The target is an HPF/RaiA family ribosome-associated protein from Sphingobacteriaceae.

Target sequence: MKIITLHSPIHIHELFNILQHKLNALFQERRQVDINFTISGHNDVIEISQHDLYDGVLFKLEIVGQELHITRNEHYVDDVNSLTVESILNDLFADVAGKRGTDLVQEG

Starting antibody Fv, with VH and VL each numbered sequentially: VH: QVQLVQSGAEVKKPGASVKVSCKAFGYTFTPYGIHWVRQAPGQGLEWVGWIGGSGGMTGYAQKFQGRVTMTRDTSISTAYMELSRLRSDDTAVYYCARVNPRTEALDIWGQGTMVTVSS VL: DIQMTQSPSSVSASVGDRVTIACRASESWLNLVNWYQQRPGKAPQLLIYAASKLASGVPSRFSGSGSGTDFTLTINSLQPEDFATYYCQQYLGAPWTFGGGTKLEIK

Computed backbone of the complex, before any changes:
């Protein structure tokens, strides 16, 4: 699980809108293939999946106080598309958290 | 039968432009991206760029930036590559190819379009 | 840009021989290599994707392997129709790049 400390609060709905507008376009820009990820939200949890290519959820995102918790599917840690999504999430959430220099705290 | 059919050979003078078409048959065109790859006579394969299926995202190799435009007309299942300010070293066969998201490979290729640039 | 170094540039072999073609990537951490066959005067055709997986309709005498930076295409029991040029290709990042090609001549 990766934890990003936010400099300002963000609501889960704002995060969902960012991902819906940007994730797939940024992915296709980086990978040159037509893979589209499904972004689903319920309660305070966002899930990113692609069930034609991967079993289960690839990433789960949750806001707890001023922390963004990102849980990746450890089955796919060496998959280039999962790594690309993770890189995009890190870049997007550096911008959302405000200034460059995202404080990344990984908890076991 | 799944195939890509390209427009016919072109002879151009230096400084002109060429627009090559690539029409899809036997599959649902819109969700699949098209890559363009060229081959100079007696030479290997060189990636030119691609146009994505969803949203029409484009990406070009740096050497073609500013000279190439890739477009699609989904109503006729056709992709296009336009190359401008042609020079003699643009003489090549230009291929279109479909990228398959399940394999991440170019699994269907057009027959190629010879573009000859000579004065 | 990721460079693909392919060797040999040409090889001459007899029907029934085993031929191995090598491809080396300039970066080493993923198996994102495809192989294409191009017969004279024809468009390329996909043989192998994801380093080792056979494309649909490709004979089982073709196989791909590799790890890190080193990838190989092997043709077991060479047939007359295998006279062609073979290209490896990386798709880890743009621009997609191809090896220089290996021309296979059948004696």
């Amino acid at each position: 699980m990766k934890i990003i400390t936010l400099h300002s609060p963000i609501h889960i709905h704002e995060l969902f809108n960012i991902l819906q507008h940007k994730l797939n376009a940024l992915f296709q820009e980086r990978r040159q293939v037509d893979i589209n990820f499904t972004i689903s939200g319920h309660n305070d949890v966002i899930e990113i999946s692609q069930h034609d290519l991967y079993d289960g959820v690839l990433f789960k995102l949750e806001i707890v106080g001023q922390e963004l918790h990102i849980t990746r599917n450890e089955h796919y840690v060496d998959d280039v598309n999962s790594l690309t999504v993770e890189s995009i999430l890190n870049d997007l959430f550096a911008d959302v958290a405000g200034k460059r220099g995202t404080d990344l705290v990984q908890e076991g | 039968q799944v195939q890509l059919v390209q427009s016919g050979a072109e002879v151009k003078k230096p400084g002109a432009s060429v627009k090559v078409s690539c029409k899809a048959f036997g599959y649902t065109f819109t969700p699949y991206g098209i890559h363009w790859v060229r081959q100079a006579p007696g030479q290997g394969l060189e990636w030119v760029g691609w146009i994505g299926g969803s949203g029409g995202m484009t990406g070009y190799a740096q050497k073609f930036q500013g000279r190439v435009t890739m477009t699609r007309d989904t109503s006729i299942s056709t992709a296009y590559m336009e190359l401008s300010r042609l020079r003699s070293d643009d003489t090549a066969v230009y291929y279109c190819a479909r990228v398959n998201p399940r394999t991440e490979a170019l699994d269907i290729w057009g027959q190629g379009t010879m573009v000859t640039v000579s004065s | 840009d990721i460079q693909m170094t392919q060797s040999p540039s040409s090889v001459s072999a007899s029907v029934g021989d085993r031929v191995t073609i090598a491809c080396r990537a300039s970066e080493s951490w993923l198996n994102l290599v495809n192989w294409y066959q191009q017969r004279p005067g024809k468009a390329p055709q996909l043989l192998i994707y994801a380093a080792s997986k056979l494309a649909s309709g490709v004979p089982s005498r073709f196989s791909g392997s590799g790890s890190g930076t080193d990838f190989t295409l092997t043709i077991n029991s060479l047939q007359p129709e295998d006279f062609a040029t073979y290209y490896c290709q990386q798709y880890l990042g743009a621009p997609w790049t191809f090896g220089g090609g290996t021309k296979l001549e059948i004696k």

Every structure and binding effect described here is predicted by computation rather than measured.

What does VL Y91->F do in CDR-L3? Computed binding goes down sharply. The tyrosine hydrogen-bonds to target R31 through its backbone, while the variant cannot be placed reliably on the target. Phenylalanine keeps that backbone and lacks only the hydroxyl, so the contact does not explain the loss.

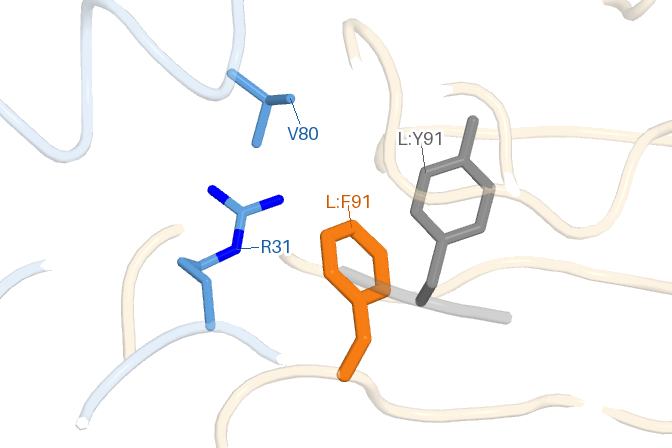
VL Y91->F beside target R31 and V80, with the old side chain gray, the new one orange and target residues blue. Only one of the repeated predictions is pictured each time, with dashes for its possible hydrogen bonds; the discussion ignores those that don't recur across predictions.

How does VH Y32->W + VH G53->N fare? Predicted affinity is lower. In CDR-H1, tyrosine grazes target D34, whereas tryptophan makes no lasting contact. In CDR-H2, asparagine retains glycine's backbone hydrogen bond to D34. Nearby contacts shift: VH G33 loses its backbone bond to D34, VH S54 gains one, and VH W50 leaves target Q28. The added bulk may unsettle these loops, though neither swap can be blamed individually.

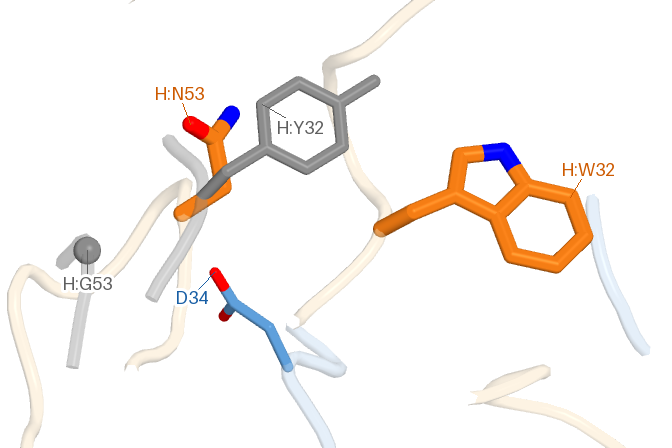
VH Y32->W + VH G53->N with target D34.

What comes of VL L32->P in CDR-L1? Computed binding stays about level, and the swap is not kept. Proline rests against target V80 just as leucine does, and VH E104 adds a contact with target I35. Either nonpolar side chain seems able to cover this spot on the helix.

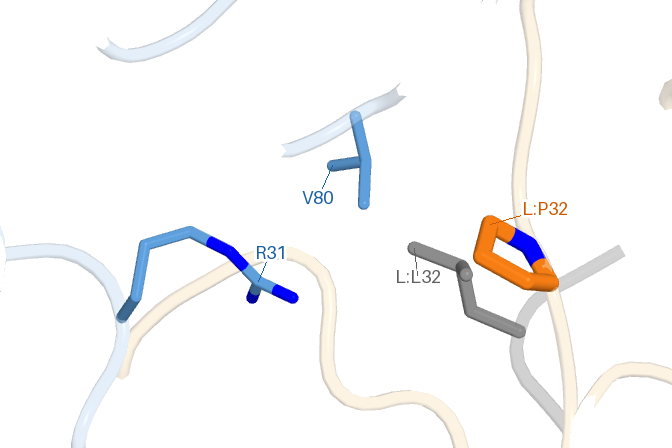
VL L32->P near target R31 and V80.

And VH G33->R in CDR-H1? This brings a large predicted loss. Glycine's backbone hydrogen-bonds to target D34, and with arginine no dependable complex emerges. Although arginine could pair with an aspartate in principle, a backbone this close to the target probably leaves too little room for it.

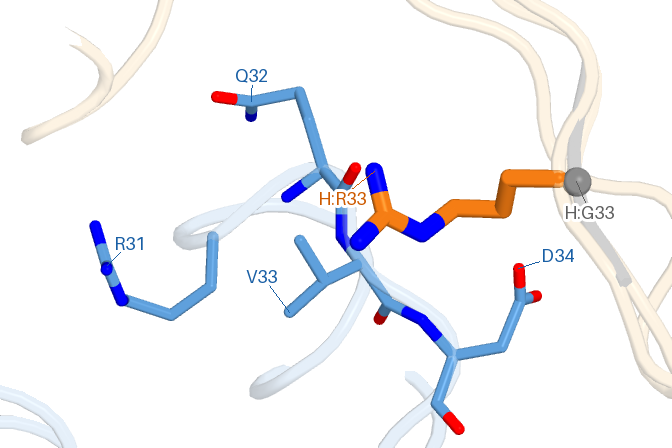
VH G33->R, overlaid on the earlier design's pose, with target R31, Q32, V33 and D34.

What happens with VH V99->H in CDR-H3? Predicted affinity is much lower. Valine makes a hydrophobic contact with target V33, while the histidine variant has no clear binding position. A larger, more polar ring is likely a poor partner for that small nonpolar side chain.

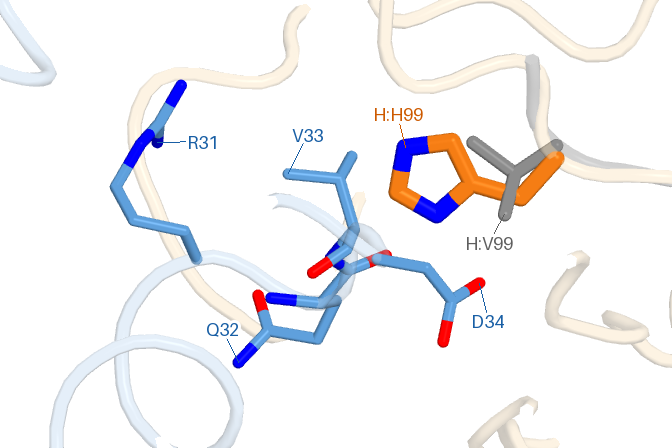
VH V99->H, superimposed on the earlier pose, beside target R31, Q32, V33 and D34.

Where does VH P31->G + VL A94->M lead? Computed binding goes far down. Before the swaps, the CDR-H1 proline brushes target D34 and the CDR-L3 alanine sits against target Q32. Afterward, the arrangement is too uncertain to read. Glycine may loosen its loop or methionine may crowd Q32, but the trial cannot separate these effects.

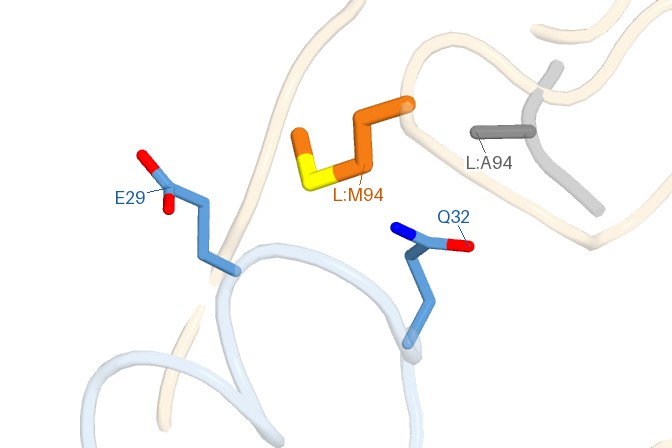
VL A94->M with target E29 and Q32.

What is the effect of VH W50->H + VL W29->I? The predicted loss is large. VH W50, in CDR-H2, lies across target Q28, Q32 and V33, while VL W29, in CDR-L1, has no consistent target contact in the starting design. The variant yields no trustworthy placement, and this pair alone does not show what each swap costs.

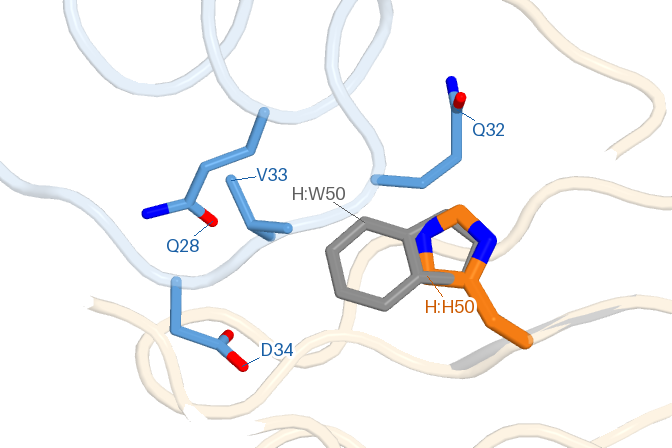
VH W50->H, laid over the earlier pose, with target Q28, Q32, V33 and D34.

How does the design respond to VH P101->E in CDR-H3? Computed binding goes down. Proline lightly touches target D34, I35 and L53, while glutamate reaches only the first two. Elsewhere, VL W96 loses target V33 and VL L30 picks up target L83. A negative charge beside D34 may be repelled, and the loop may also miss proline's stiffness.

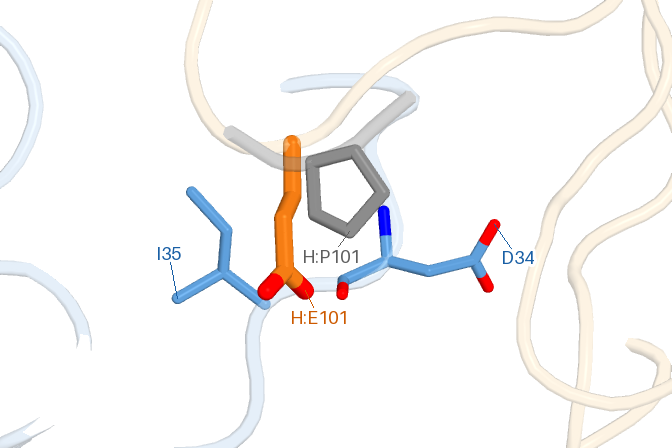
VH P101->E with target D34 and I35.

What about VH W50->H by itself? Predicted affinity is much lower, with no settled binding geometry. This swap is therefore enough to cause a large loss without any change at VL W29. Histidine's smaller ring probably cannot replace the broad surface that tryptophan offers to target Q28, Q32 and V33.

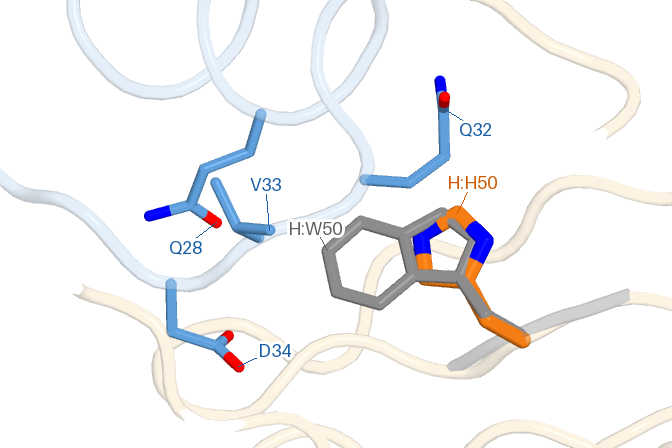
The single swap VH W50->H, overlaid on the earlier pose, near target Q28, Q32, V33 and D34.

What follows from VH W50->N + VL L32->Y? The result is a steep predicted loss. Tryptophan covers target Q28, Q32 and V33, and leucine meets target V80, but the variant's contacts cannot be read reliably. Asparagine, like histidine, shrinks the surface at VH position 50, which could account for the result. The tyrosine's own effect remains unknown.

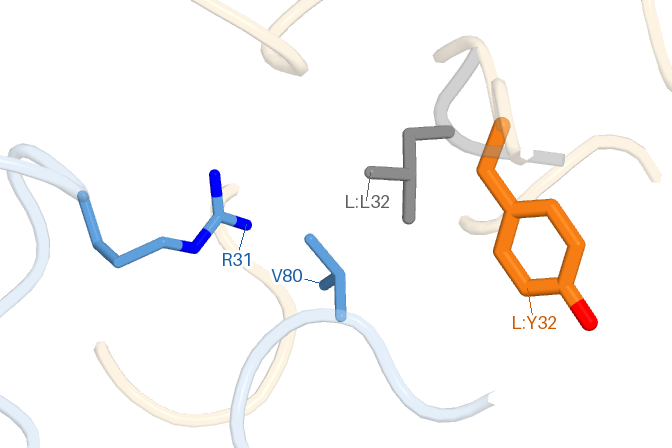
VL L32->Y, superimposed on the earlier pose, with target R31 and V80.

What does VH G52->S do in CDR-H2? Computed binding goes up, and this variant replaces the start as the best design so far. Glycine skims target D34, and serine skims both D34 and Q28. VH M57 gains a contact with Q28 and VH P101 settles against D34, although VL W96 loses target V33. Since serine's own contacts are light, it may help by steadying the loop and positioning its neighbors.

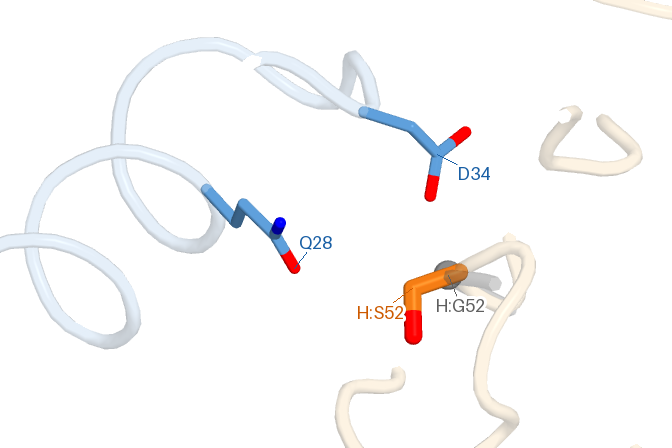
VH G52->S with target Q28 and D34.

How does VH M57->V fare in the same loop? It gives a predicted gain and is carried forward with VH S52. Valine lies against target A25, Q28 and E29, the same helix residues that methionine covers, while VH P101 eases away from target D34. The contacts do not explain the gain, though a shorter, branched side chain may give up less freedom on binding.

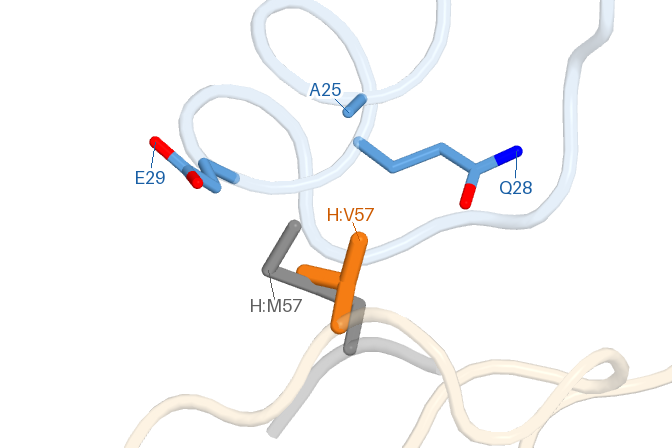
VH M57->V beside target A25, Q28 and E29.

And VH Y32->H + VH V99->H? Predicted affinity is far lower than for the best design so far. Tyrosine only brushes target D34 and valine sits against target V33, while the double histidine variant finds no reliable position. VH V99->H causes a large loss by itself in the starting design, so it is the likelier cause here.

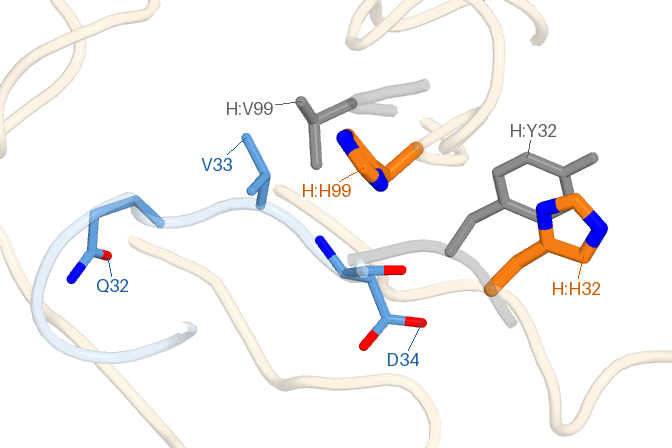
VH Y32->H + VH V99->H with target Q32, V33 and D34.

What happens with VH S52->K? Computed binding goes down, so serine stays. Where serine makes only glancing contact, lysine forms a salt bridge with target D34 and hydrogen bonds with target Q28 and N36. However, VH W50 loses Q28, and VH V57 loses target A25 and E29. The long side chain may push CDR-H2 off the helix, costing more than its new polar contacts return.

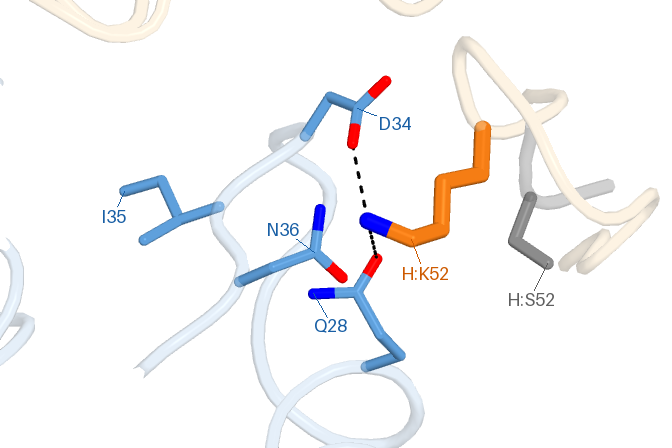
VH S52->K among target Q28, D34, I35 and N36.

What comes of VL G93->A in CDR-L3? Predicted affinity is essentially unchanged, and glycine is retained. Both residues just graze target Q32. The extra methyl group appears to fit without adding anything useful.

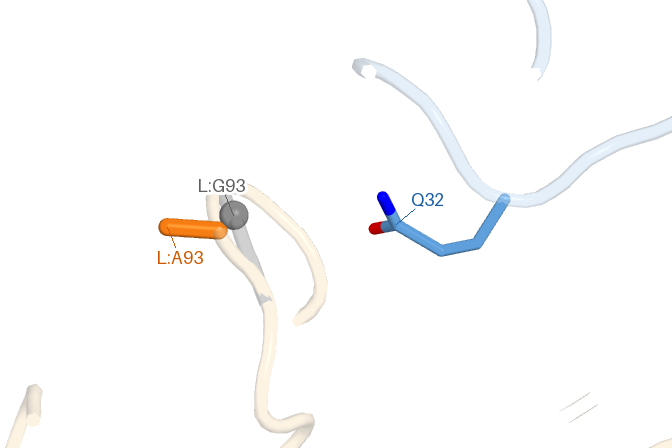
VL G93->A next to target Q32.

Where does VH G55->L + VL L30->K lead? Predicted affinity is higher, and both swaps join the best design so far. In CDR-H2, glycine has no lasting contact, whereas leucine lies along target N24, A25 and Q28. Nearby, VH S52 and VH S54 gain hydrogen bonds to Q28, and the S54 backbone bonds to target D34. In CDR-L1, lysine rests against target D78 where leucine meets target V80. Wider coverage of the helix and a positive charge near an aspartate are both plausible benefits, but neither swap is tested alone.

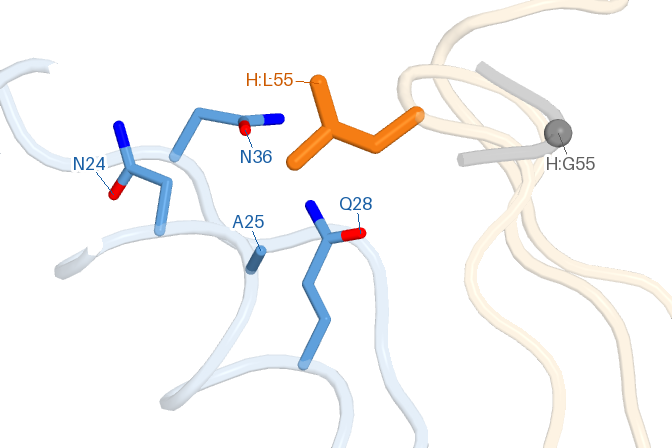
VH G55->L, with the old binder laid onto the new pose, beside target N24, A25, Q28 and N36.

What is the effect of VH V99->L + VL L92->D? There is a predicted loss, and neither swap is kept. In CDR-H3, leucine still contacts target V33 as valine does. In CDR-L3, the backbone hydrogen bond to target R31 fades to a light touch, despite aspartate's complementary charge. VH G33 also loses its bond to target D34, and VL W29 loses the contacts it has by now with target V80 and L83. Either swap may shift how the antibody sits.

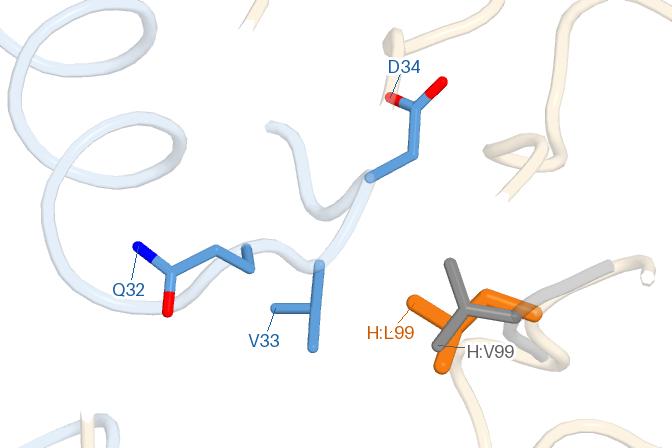
VH V99->L with target Q32, V33 and D34.

Which design comes out best overall? It carries VH G52->S + VH G55->L + VH M57->V + VL L30->K. Its predicted affinity is far higher than that of the start, and its interface is modelled with confidence.

Final sequence: VH: QVQLVQSGAEVKKPGASVKVSCKAFGYTFTPYGIHWVRQAPGQGLEWVGWISGSLGVTGYAQKFQGRVTMTRDTSISTAYMELSRLRSDDTAVYYCARVNPRTEALDIWGQGTMVTVSS VL: DIQMTQSPSSVSASVGDRVTIACRASESWKNLVNWYQQRPGKAPQLLIYAASKLASGVPSRFSGSGSGTDFTLTINSLQPEDFATYYCQQYLGAPWTFGGGTKLEIK

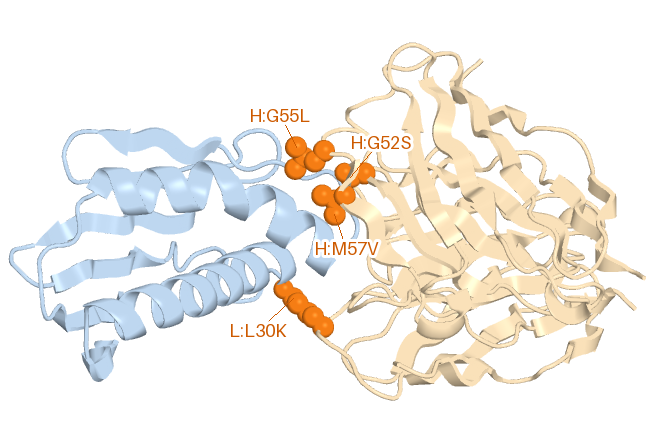
The whole final complex, with the target pale blue, the binder pale orange and the side chains that differ from the start as orange spheres.

What does this target want from a binder? The predictions favor a close fit around target R31 through D34. Target R31 takes a salt bridge from VH E104 and backbone hydrogen bonds from VL Y91 and VL L92. Target Q32 hydrogen-bonds with VH H35 and VL W96, and target D34 with the backbones of VH G33, G53 and S54. In this core, the favored residues are a broad tryptophan at VH 50, a compact nonpolar valine at VH 99, glycine at VH 33 and tyrosine, hydroxyl included, at VL 91.

Along the helix spanning target N24 to E29, the predictions favor a small polar serine at VH 52 and a short branched valine at VH 57. Leucine at VH 55 extends that patch and is favored together with lysine at VL 30, near target D78. Target V80 is covered by VL W29 and VL L32, with proline tolerated in place of the leucine.

The predictions argue against shrinking VH W50, putting long charged side chains at VH 33 or VH 52, placing histidine at VH 99, or adding an acid at VH 101 beside target D34. Even a new salt bridge can come with lower computed binding when the packing around it is disturbed.